Changing a nanobody against a SnoaL-like domain

The target is a SnoaL-like domain from Enterobacterales.

Target sequence: MSKETQIVIDALREIITNPQHEEEKIARYFSPDYQQQVDGKRLDYQGFIGHMALLKTLTSRMSLSVLAIAGDGNTVFTHHHVKVDKKSGQRSEIAVMARFTLASGRILRCDELTHLLVGELEDRDLGSRG

Starting nanobody, numbered sequentially along the chain: EVQVVESGGGLVQPGGSLRLSCAASGFSFSFSTVDIGWYRQAPGNQHERVAIIRSSGSTEYPDSVKGRFTISRDNAKNTGYLQMNSLKSEDTAVYYCATTIWLVGKVGITYWGQGTQVTVSS

In silico complex, binder last:
Amino acid sequence: MSKETQIVIDALREIITNPQHEEEKIARYFSPDYQQQVDGKRLDYQGFIGHMALLKTLTSRMSLSVLAIAGDGNTVFTHHHVKVDKKSGQRSEIAVMARFTLASGRILRCDELTHLLVGELEDRDLGSRG
Amino acid sequence: EVQVVESGGGLVQPGGSLRLSCAASGFSFSFSTVDIGWYRQAPGNQHERVAIIRSSGSTEYPDSVKGRFTISRDNAKNTGYLQMNSLKSEDTAVYYCATTIWLVGKVGITYWGQGTQVTVSS
């Protein structure tokens, strides 16, 4: 496993499975110039940090399953699943196809496509139309 | 605690106009990241979505209201709006605002208002 693929796995494990929002740990894996695009929605580093904090306040648990990972130089691709347990008691699961771009040992960019596997129809309807 | 409150409903004659407001409060994050939708339900009918405005600013309308209804947002005031023109008797319904914050991809949480009555009658 390349250094680049290991960085991505460790970053995903931190942001998804750590129940606490720890910005110091996130900064170890993500560049301050980080740019994210998920299904066409863009965030910069500060937007990403704020979003992660919100996730931890609204969820009781999130789980990661990495089905496949491959890297070539500073580009890493993943196929992974995320299970989300909302504090309401509702559960959702998504499939994610992601491309990560690294620079200087940290993630500089992430481009994701997601697909809802388990969840309420309203979430899927609103998301599929955006 | 997040709250969503609709206002601006009422009685109006056919051909008239109303402007609904959707005031959101209690968010610990930027309202600009939220998608806003308007839904309506008449007695005996299922909910019908009548407008969506995404965080990107893009909008969608069903054919039943296209050209007559316009959704907009003021992110500084945490408020969405639905301008309803050329109202018809079939637009009579309770109108609900829904705001959605997306958690992970297409997984989100939707907050609903309690509704505001719109009645179109001569």
């Amino acid at each position: 496993m390349s250094k680049e693929t290991q960085i991505v796995i460790d970053a995903l494990r931190e942001i998804i499975t750590n129940p606490q929002h720890e910005e110091e740990k996130i900064a170890r894996y993500f560049s301050p110039d980080y740019q994210q695009q998920v299904d066409g929605k863009r965030l910069d580093y500060q937007g990403f940090i704020g979003h992660m904090a919100l996730l931890k306040t609204l969820t009781s648990r999130m789980s990661l399953s990495v089905l496949a990972i491959a890297g070539d130089g500073n580009t890493v691709f993943t196929h992974h699943h995320v299970k989300v347990d909302k504090k309401s008691g509702q559960r959702s699961e998504i499939a994610v196809m992601a491309r990560f771009t690294l620079a200087s040992g940290r993630i500089l960019r992430c481009d994701e496509l997601t697909h809802l596997l388990v969840g309420e129809l309203e979430d899927r309807d609103l998301g599929s139309r955006g | 605690e997040v709250q969503v409150v609709e206002s601006g409903g009422g009685l109006v004659q056919p051909g008239g106009s109303l402007r609904l407001s959707c005031a959101a409060s209690g968010f610990s994050f930027s309202f600009s990241t939220v998608d806003i939708g308007w839904y309506r339900q008449a007695p005996g009918n299922q909910h019908e979505r009548v407008a969506i405005i995404r965080s990107s600013g893009s909008t969608e309308y069903p054919d039943s209201v296209k050209g007559r209804f316009t959704i907009s947002r003021d992110n500084a005031k945490n408020t969405g709006y639905l301008q309803m023109n050329s109202l018809k008797s079939e637009d009579t319904a309770v109108y609900y605002c829904a705001t959605t914050i997306w958690l992970v991809g297409k997984v989100g949480i939707t907050y609903w208002g309690q509704g505001t009555q719109v009645t179109v009658s001569s």

Every structure and binding outcome described here is computed rather than measured.

The first variant changes the binder from E to D at position 60, V to W at 104 and V to M at 107. These changes severely undermine the predicted interaction. Both valines originally rest against target V84 and I94, where larger side chains may not fit, but no reliable complex emerges to confirm this. The starting nanobody remains the working design.

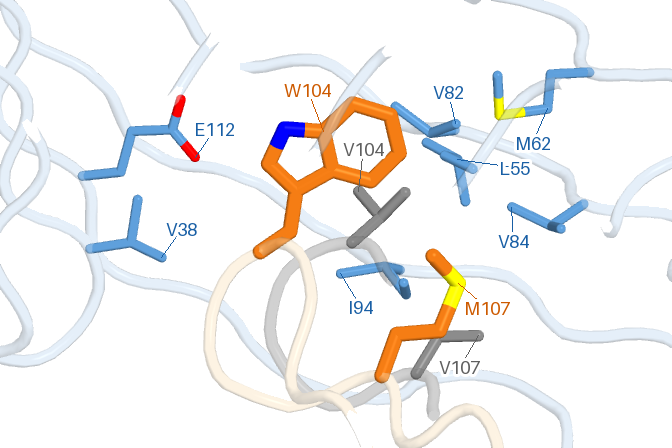
V to W at 104 and V to M at 107, with old side chains gray, new ones orange, and target residues including L55, V84 and I94 blue. Each close-up shows one of several predicted models, with close polar atoms joined by dashes; some don't hold up in repeat predictions, and the text doesn't count them.

With W to S at position 102, L to R at 103 and V to M at 107, the nanobody is predicted to be a far worse binder. It cannot be placed with confidence. Binder W102 had met target L126, and binder L103 target L55 and L58, so trading hydrophobic side chains for polar or charged ones is a plausible cause.

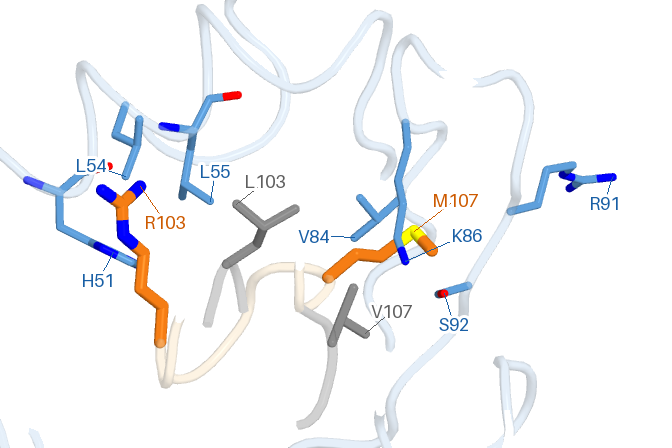
V to M at 107 and L to R at 103, overlaid on the earlier pose near target H51, L55 and V84.

Next come R to M at position 54, L to N at 103 and K to D at 106. Predicted affinity worsens sharply, and the binding geometry is uncertain. Binder K106 had formed a salt bridge with target D39, which an aspartate would probably repel, and position 103 again loses its hydrophobic side chain.

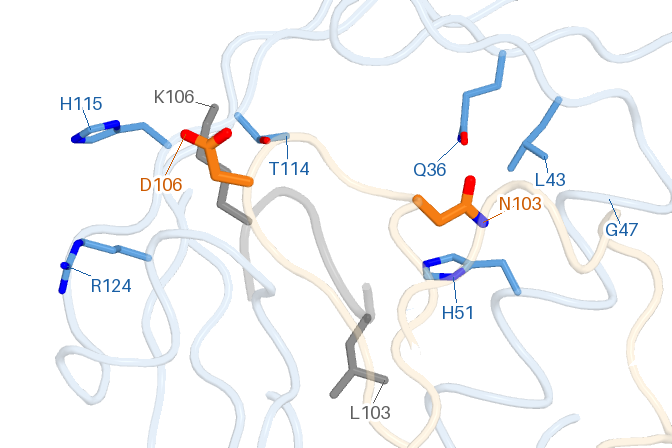
K to D at 106 and L to N at 103, with target H51, T114 and H115.

For the variant with R to H at position 54 and G to D at 108, predicted affinity goes up. Binder residue 54 leaves target G130, while 108 keeps its backbone hydrogen bond to target K86. The nanobody resettles, its T33 gaining a hydrogen bond to target H51 and its D35 a salt bridge to target K41. These may outweigh contacts lost by binder L103 and V104, though neither change can be credited alone. Both enter the working design.

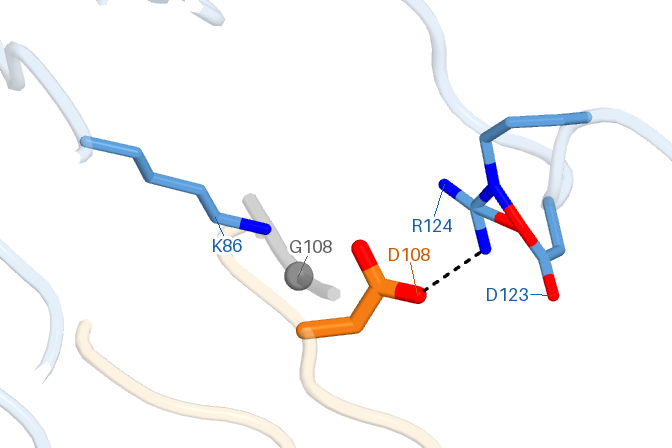
G to D at 108, with target K86, D123 and R124.

Changing S to A at position 55, I to V at 101 and I to L at 109 greatly weakens the modelled interaction. Binder I101 had lain against target H51 and L54, and binder I109 against target L58. This helical surface may be sensitive to side-chain shape, but there is no dependable structure to show it.

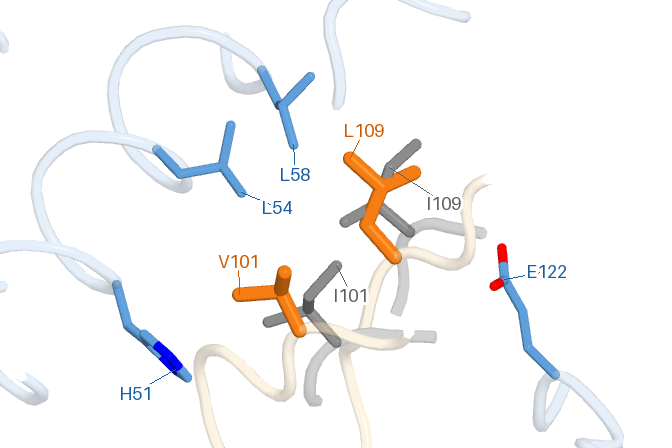
I to L at 109 and I to V at 101, with target H51, L54 and L58.

Combining F to S at position 29, T to N at 33 and D to Q at 108 gives what is expected to be a worse binder. The phenylalanine ring had covered target G50, H51 and L54, whereas serine only grazes G50. Asparagine loses the threonine's hydrogen bond to target H51, while glutamine keeps the backbone bond to target K86. A looser hold around target H51 may explain the decline.

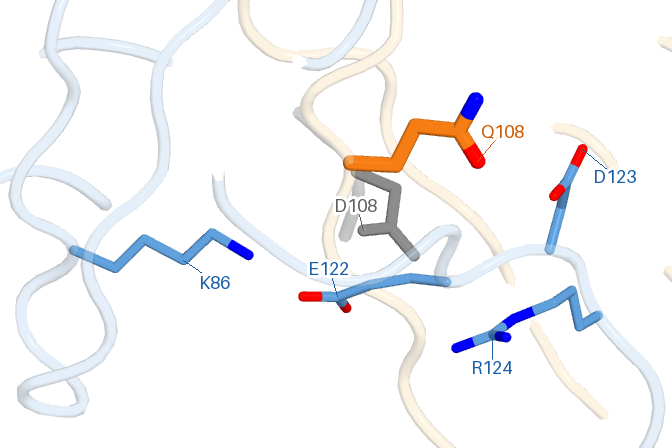
D to Q at 108, with target K86, E122 and D123.

Another variant carries G to T at position 105 and K to L at 106. Computed affinity falls steeply, with no trustworthy placement. Leucine cannot reproduce the lysine's salt bridge to target D39 or its side-chain hydrogen bonding to target T114, and a branched threonine may crowd the space that glycine occupied.

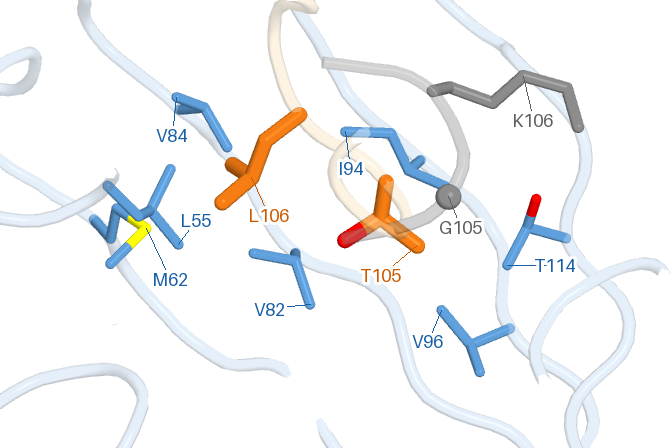
K to L at 106 and G to T at 105, overlaid on the earlier pose near target V82, I94 and T114.

With V to Y at position 104, D to A at 108 and T to S at 110, predicted affinity goes far down. Tyrosine adds target V84 and I94 to the valine's partners, L55 and V82. Alanine keeps the backbone bond to target K86, and position 110 stays peripheral. These local contacts do not explain the drop, but the nanobody also moves, drawing its F29 away from target G50 and H51.

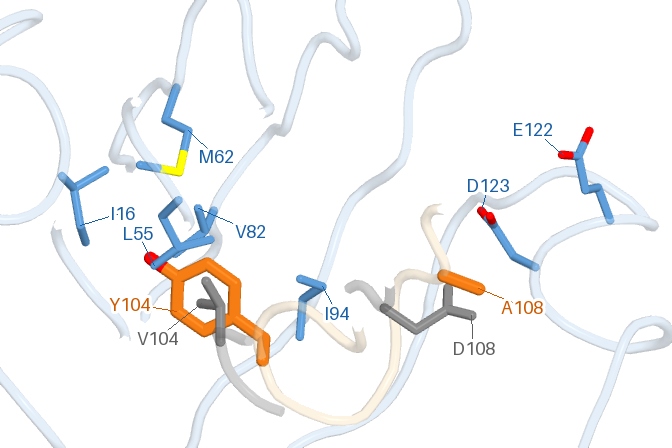
V to Y at 104 and D to A at 108, with target L55, V82, I94 and D123.

Due to a single change, V to L at position 104, the predicted interaction is reinforced. Valine contacts target L55 and V82, while leucine spans L55 and I94. The slightly longer aliphatic chain seems to fit better between the target's helix and sheet. L104 joins the working design.

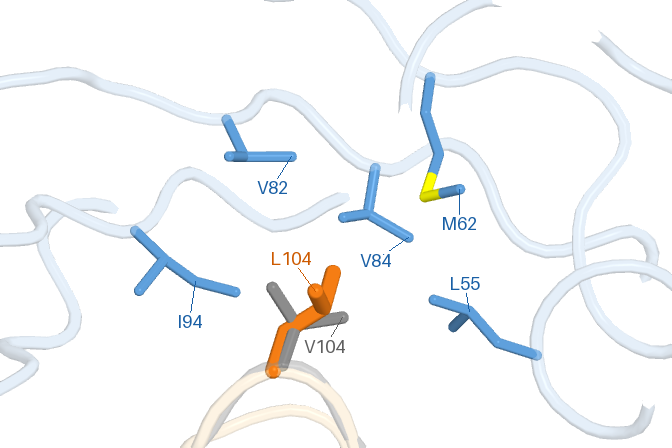
V to L at 104, with target L55, V82 and I94.

A lone change of T to Y at position 33 is predicted to make a worse binder. Threonine had touched target L43 and hydrogen-bonded to H51, but tyrosine finds no consistent partner. The nanobody sits differently and loses the salt bridge from its D35 to target K41, suggesting that this design does not readily accommodate the ring.

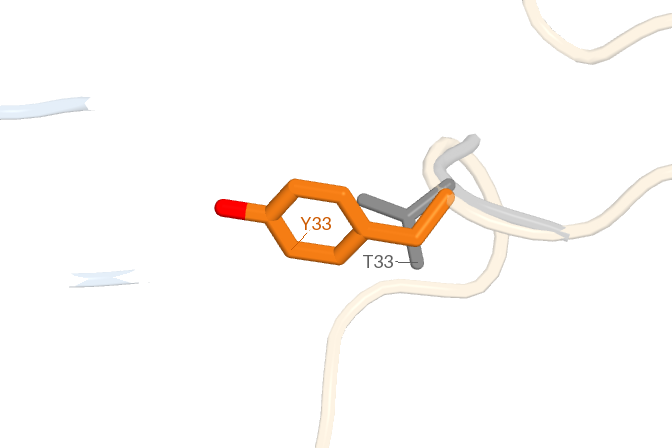
T to Y at 33, with the old binder overlaid on the new pose and no target residue near enough to draw.

Consider next W to Y at position 102, L to A at 103 and K to R at 106. Modelled affinity worsens. Arginine preserves the bonds to target D39 and T114, though not the contact with H115. Tyrosine lacks the tryptophan's reach to target L121 and R124, and alanine retains target L55 but gives up H51 and L54. Reduced packing is a likely cause.

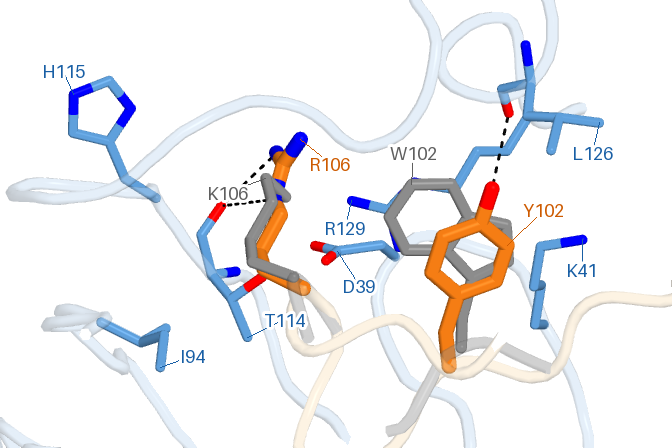
K to R at 106 and W to Y at 102, with target D39, K41 and T114.

For the variant with T to Y at position 33, G to S at 105 and I to V at 109, predicted affinity rises. Tyrosine now lies along target L43, G47 and H51 and hydrogen-bonds to both the backbone and side chain of D44. Serine adds a hydrogen bond to target D39, which glycine only brushed, and valine keeps the contact with target L58. Since tyrosine alone was unfavorable, one or both companion changes apparently help it settle. All three enter the working design.

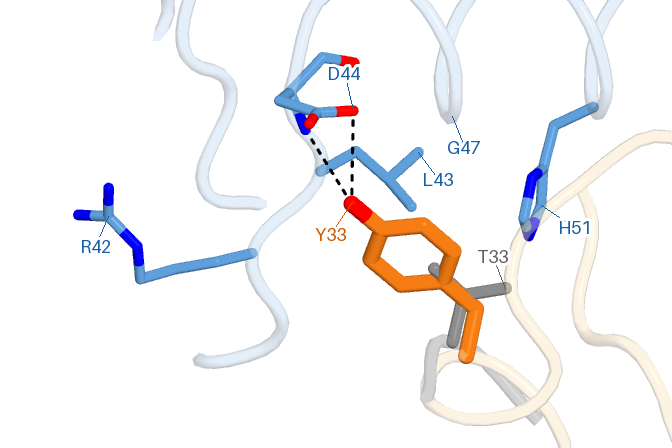
T to Y at 33, with target L43, D44, G47 and H51.

Reverting D to G at position 108 strongly undermines the computed interaction. The backbone bond to target K86 survives, so that contact does not explain the result. The nanobody reorients, with its F29 leaving target G50 and H51 and its Y33 leaving target L43. Aspartate may help set the loop's position.

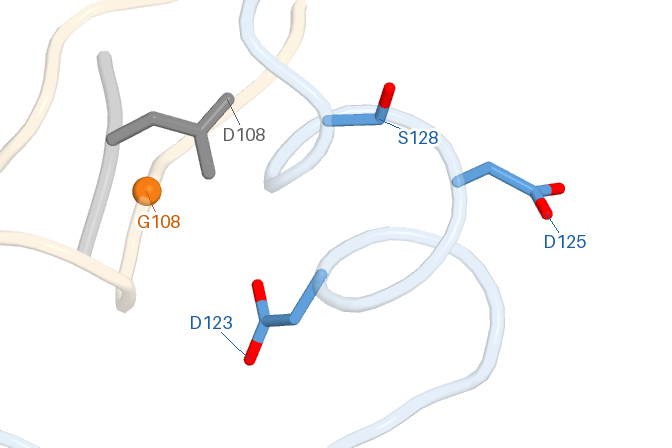
D to G at 108, with target D123, D125 and S128.

With D to Y at position 35, S to I at 55 and W to D at 102, the nanobody is expected to bind far worse. The salt bridge to target K41 passes from binder position 35 to 102, and the isoleucine makes no lasting contact. The new pairing apparently cannot compensate for a rearrangement that costs binder F29 its contacts with target G50 and H51, and binder Y33 its contact with target L43.

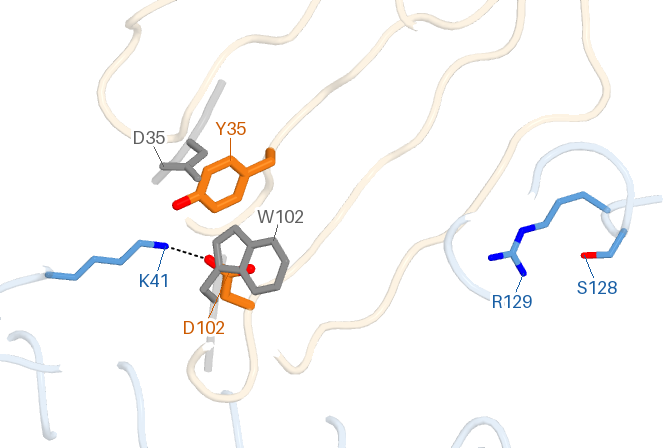
W to D at 102 and D to Y at 35, with target K41, S128 and R129.

Now take F to Q at position 29 and T to N at 100. Predicted affinity worsens greatly. Glutamine touches target G50 and A53 but loses the ring's contacts with H51 and L54. Asparagine reaches target L126, where threonine had no stable partner, and binder Y33 loses its bond to the backbone of target D44. The missing ring is a plausible cause, though it is not isolated.

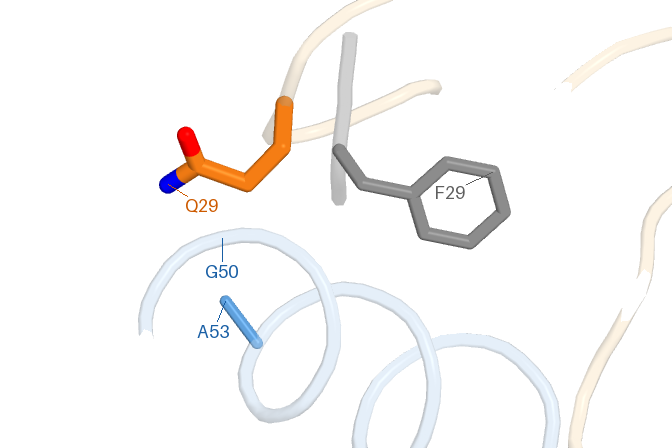
F to Q at 29, with the old binder overlaid on the new pose near target G50 and A53.

For the variant with Y to R at position 33, K to P at 106 and D to G at 108, predicted affinity drops sharply. Arginine loses the tyrosine's hydrogen bonds to target D44. Proline still meets target I94 and L116 but lacks the lysine's bonds to D39 and T114. These losses probably compound that of glycine at 108, which is already costly alone.

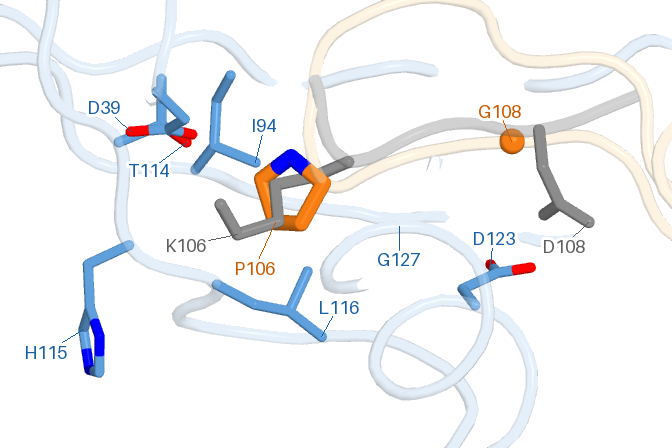
K to P at 106 and D to G at 108, with target D39, I94, T114 and L116.

The best design overall carries T to Y at position 33, R to H at 54, V to L at 104, G to S at 105, G to D at 108 and I to V at 109. It is predicted to bind far better than the starting nanobody, and its interface is modelled with confidence.

Final sequence: EVQVVESGGGLVQPGGSLRLSCAASGFSFSFSYVDIGWYRQAPGNQHERVAIIHSSGSTEYPDSVKGRFTISRDNAKNTGYLQMNSLKSEDTAVYYCATTIWLLSKVDVTYWGQGTQVTVSS

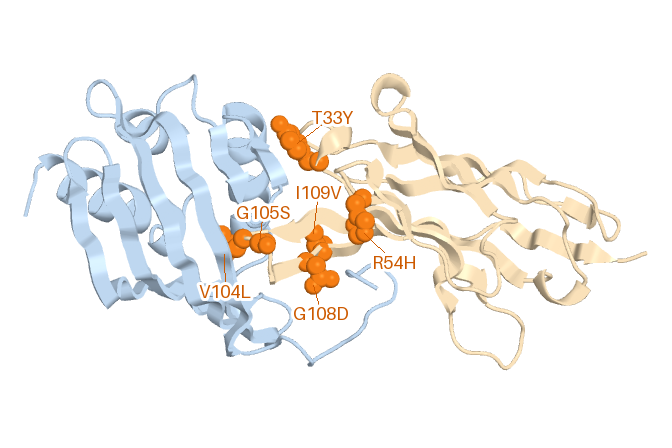
The whole final complex, with the target pale blue, the binder pale orange and side chains that differ from the start as orange spheres.

Against this target, the predictions favor an interface carried by CDR3 and CDR1. In CDR3, aliphatic I101, L103, L104 and V109 together cover target L54, L55, L58 and I94, while binder V107 meets target V84 and K86. Leucine is preferred to valine at 104. A long, positive side chain at 106, lysine in the best design, pairs with target D39 and T114, and a small hydroxyl at 105 also bonds to D39. Aspartate is strongly favored over glycine at 108, for reasons the contacts leave open.

In CDR1, the predictions favor an aromatic ring at 29 against the target helix, an acid at 35 facing target K41, and tyrosine at 33 reaching target D44 when binder S105 and V109 accompany it. They disfavor large aromatics at 104, small or polar residues at 29 and 103, and loss of the positive charge at 106, although each of these cautions comes from variants with several changes.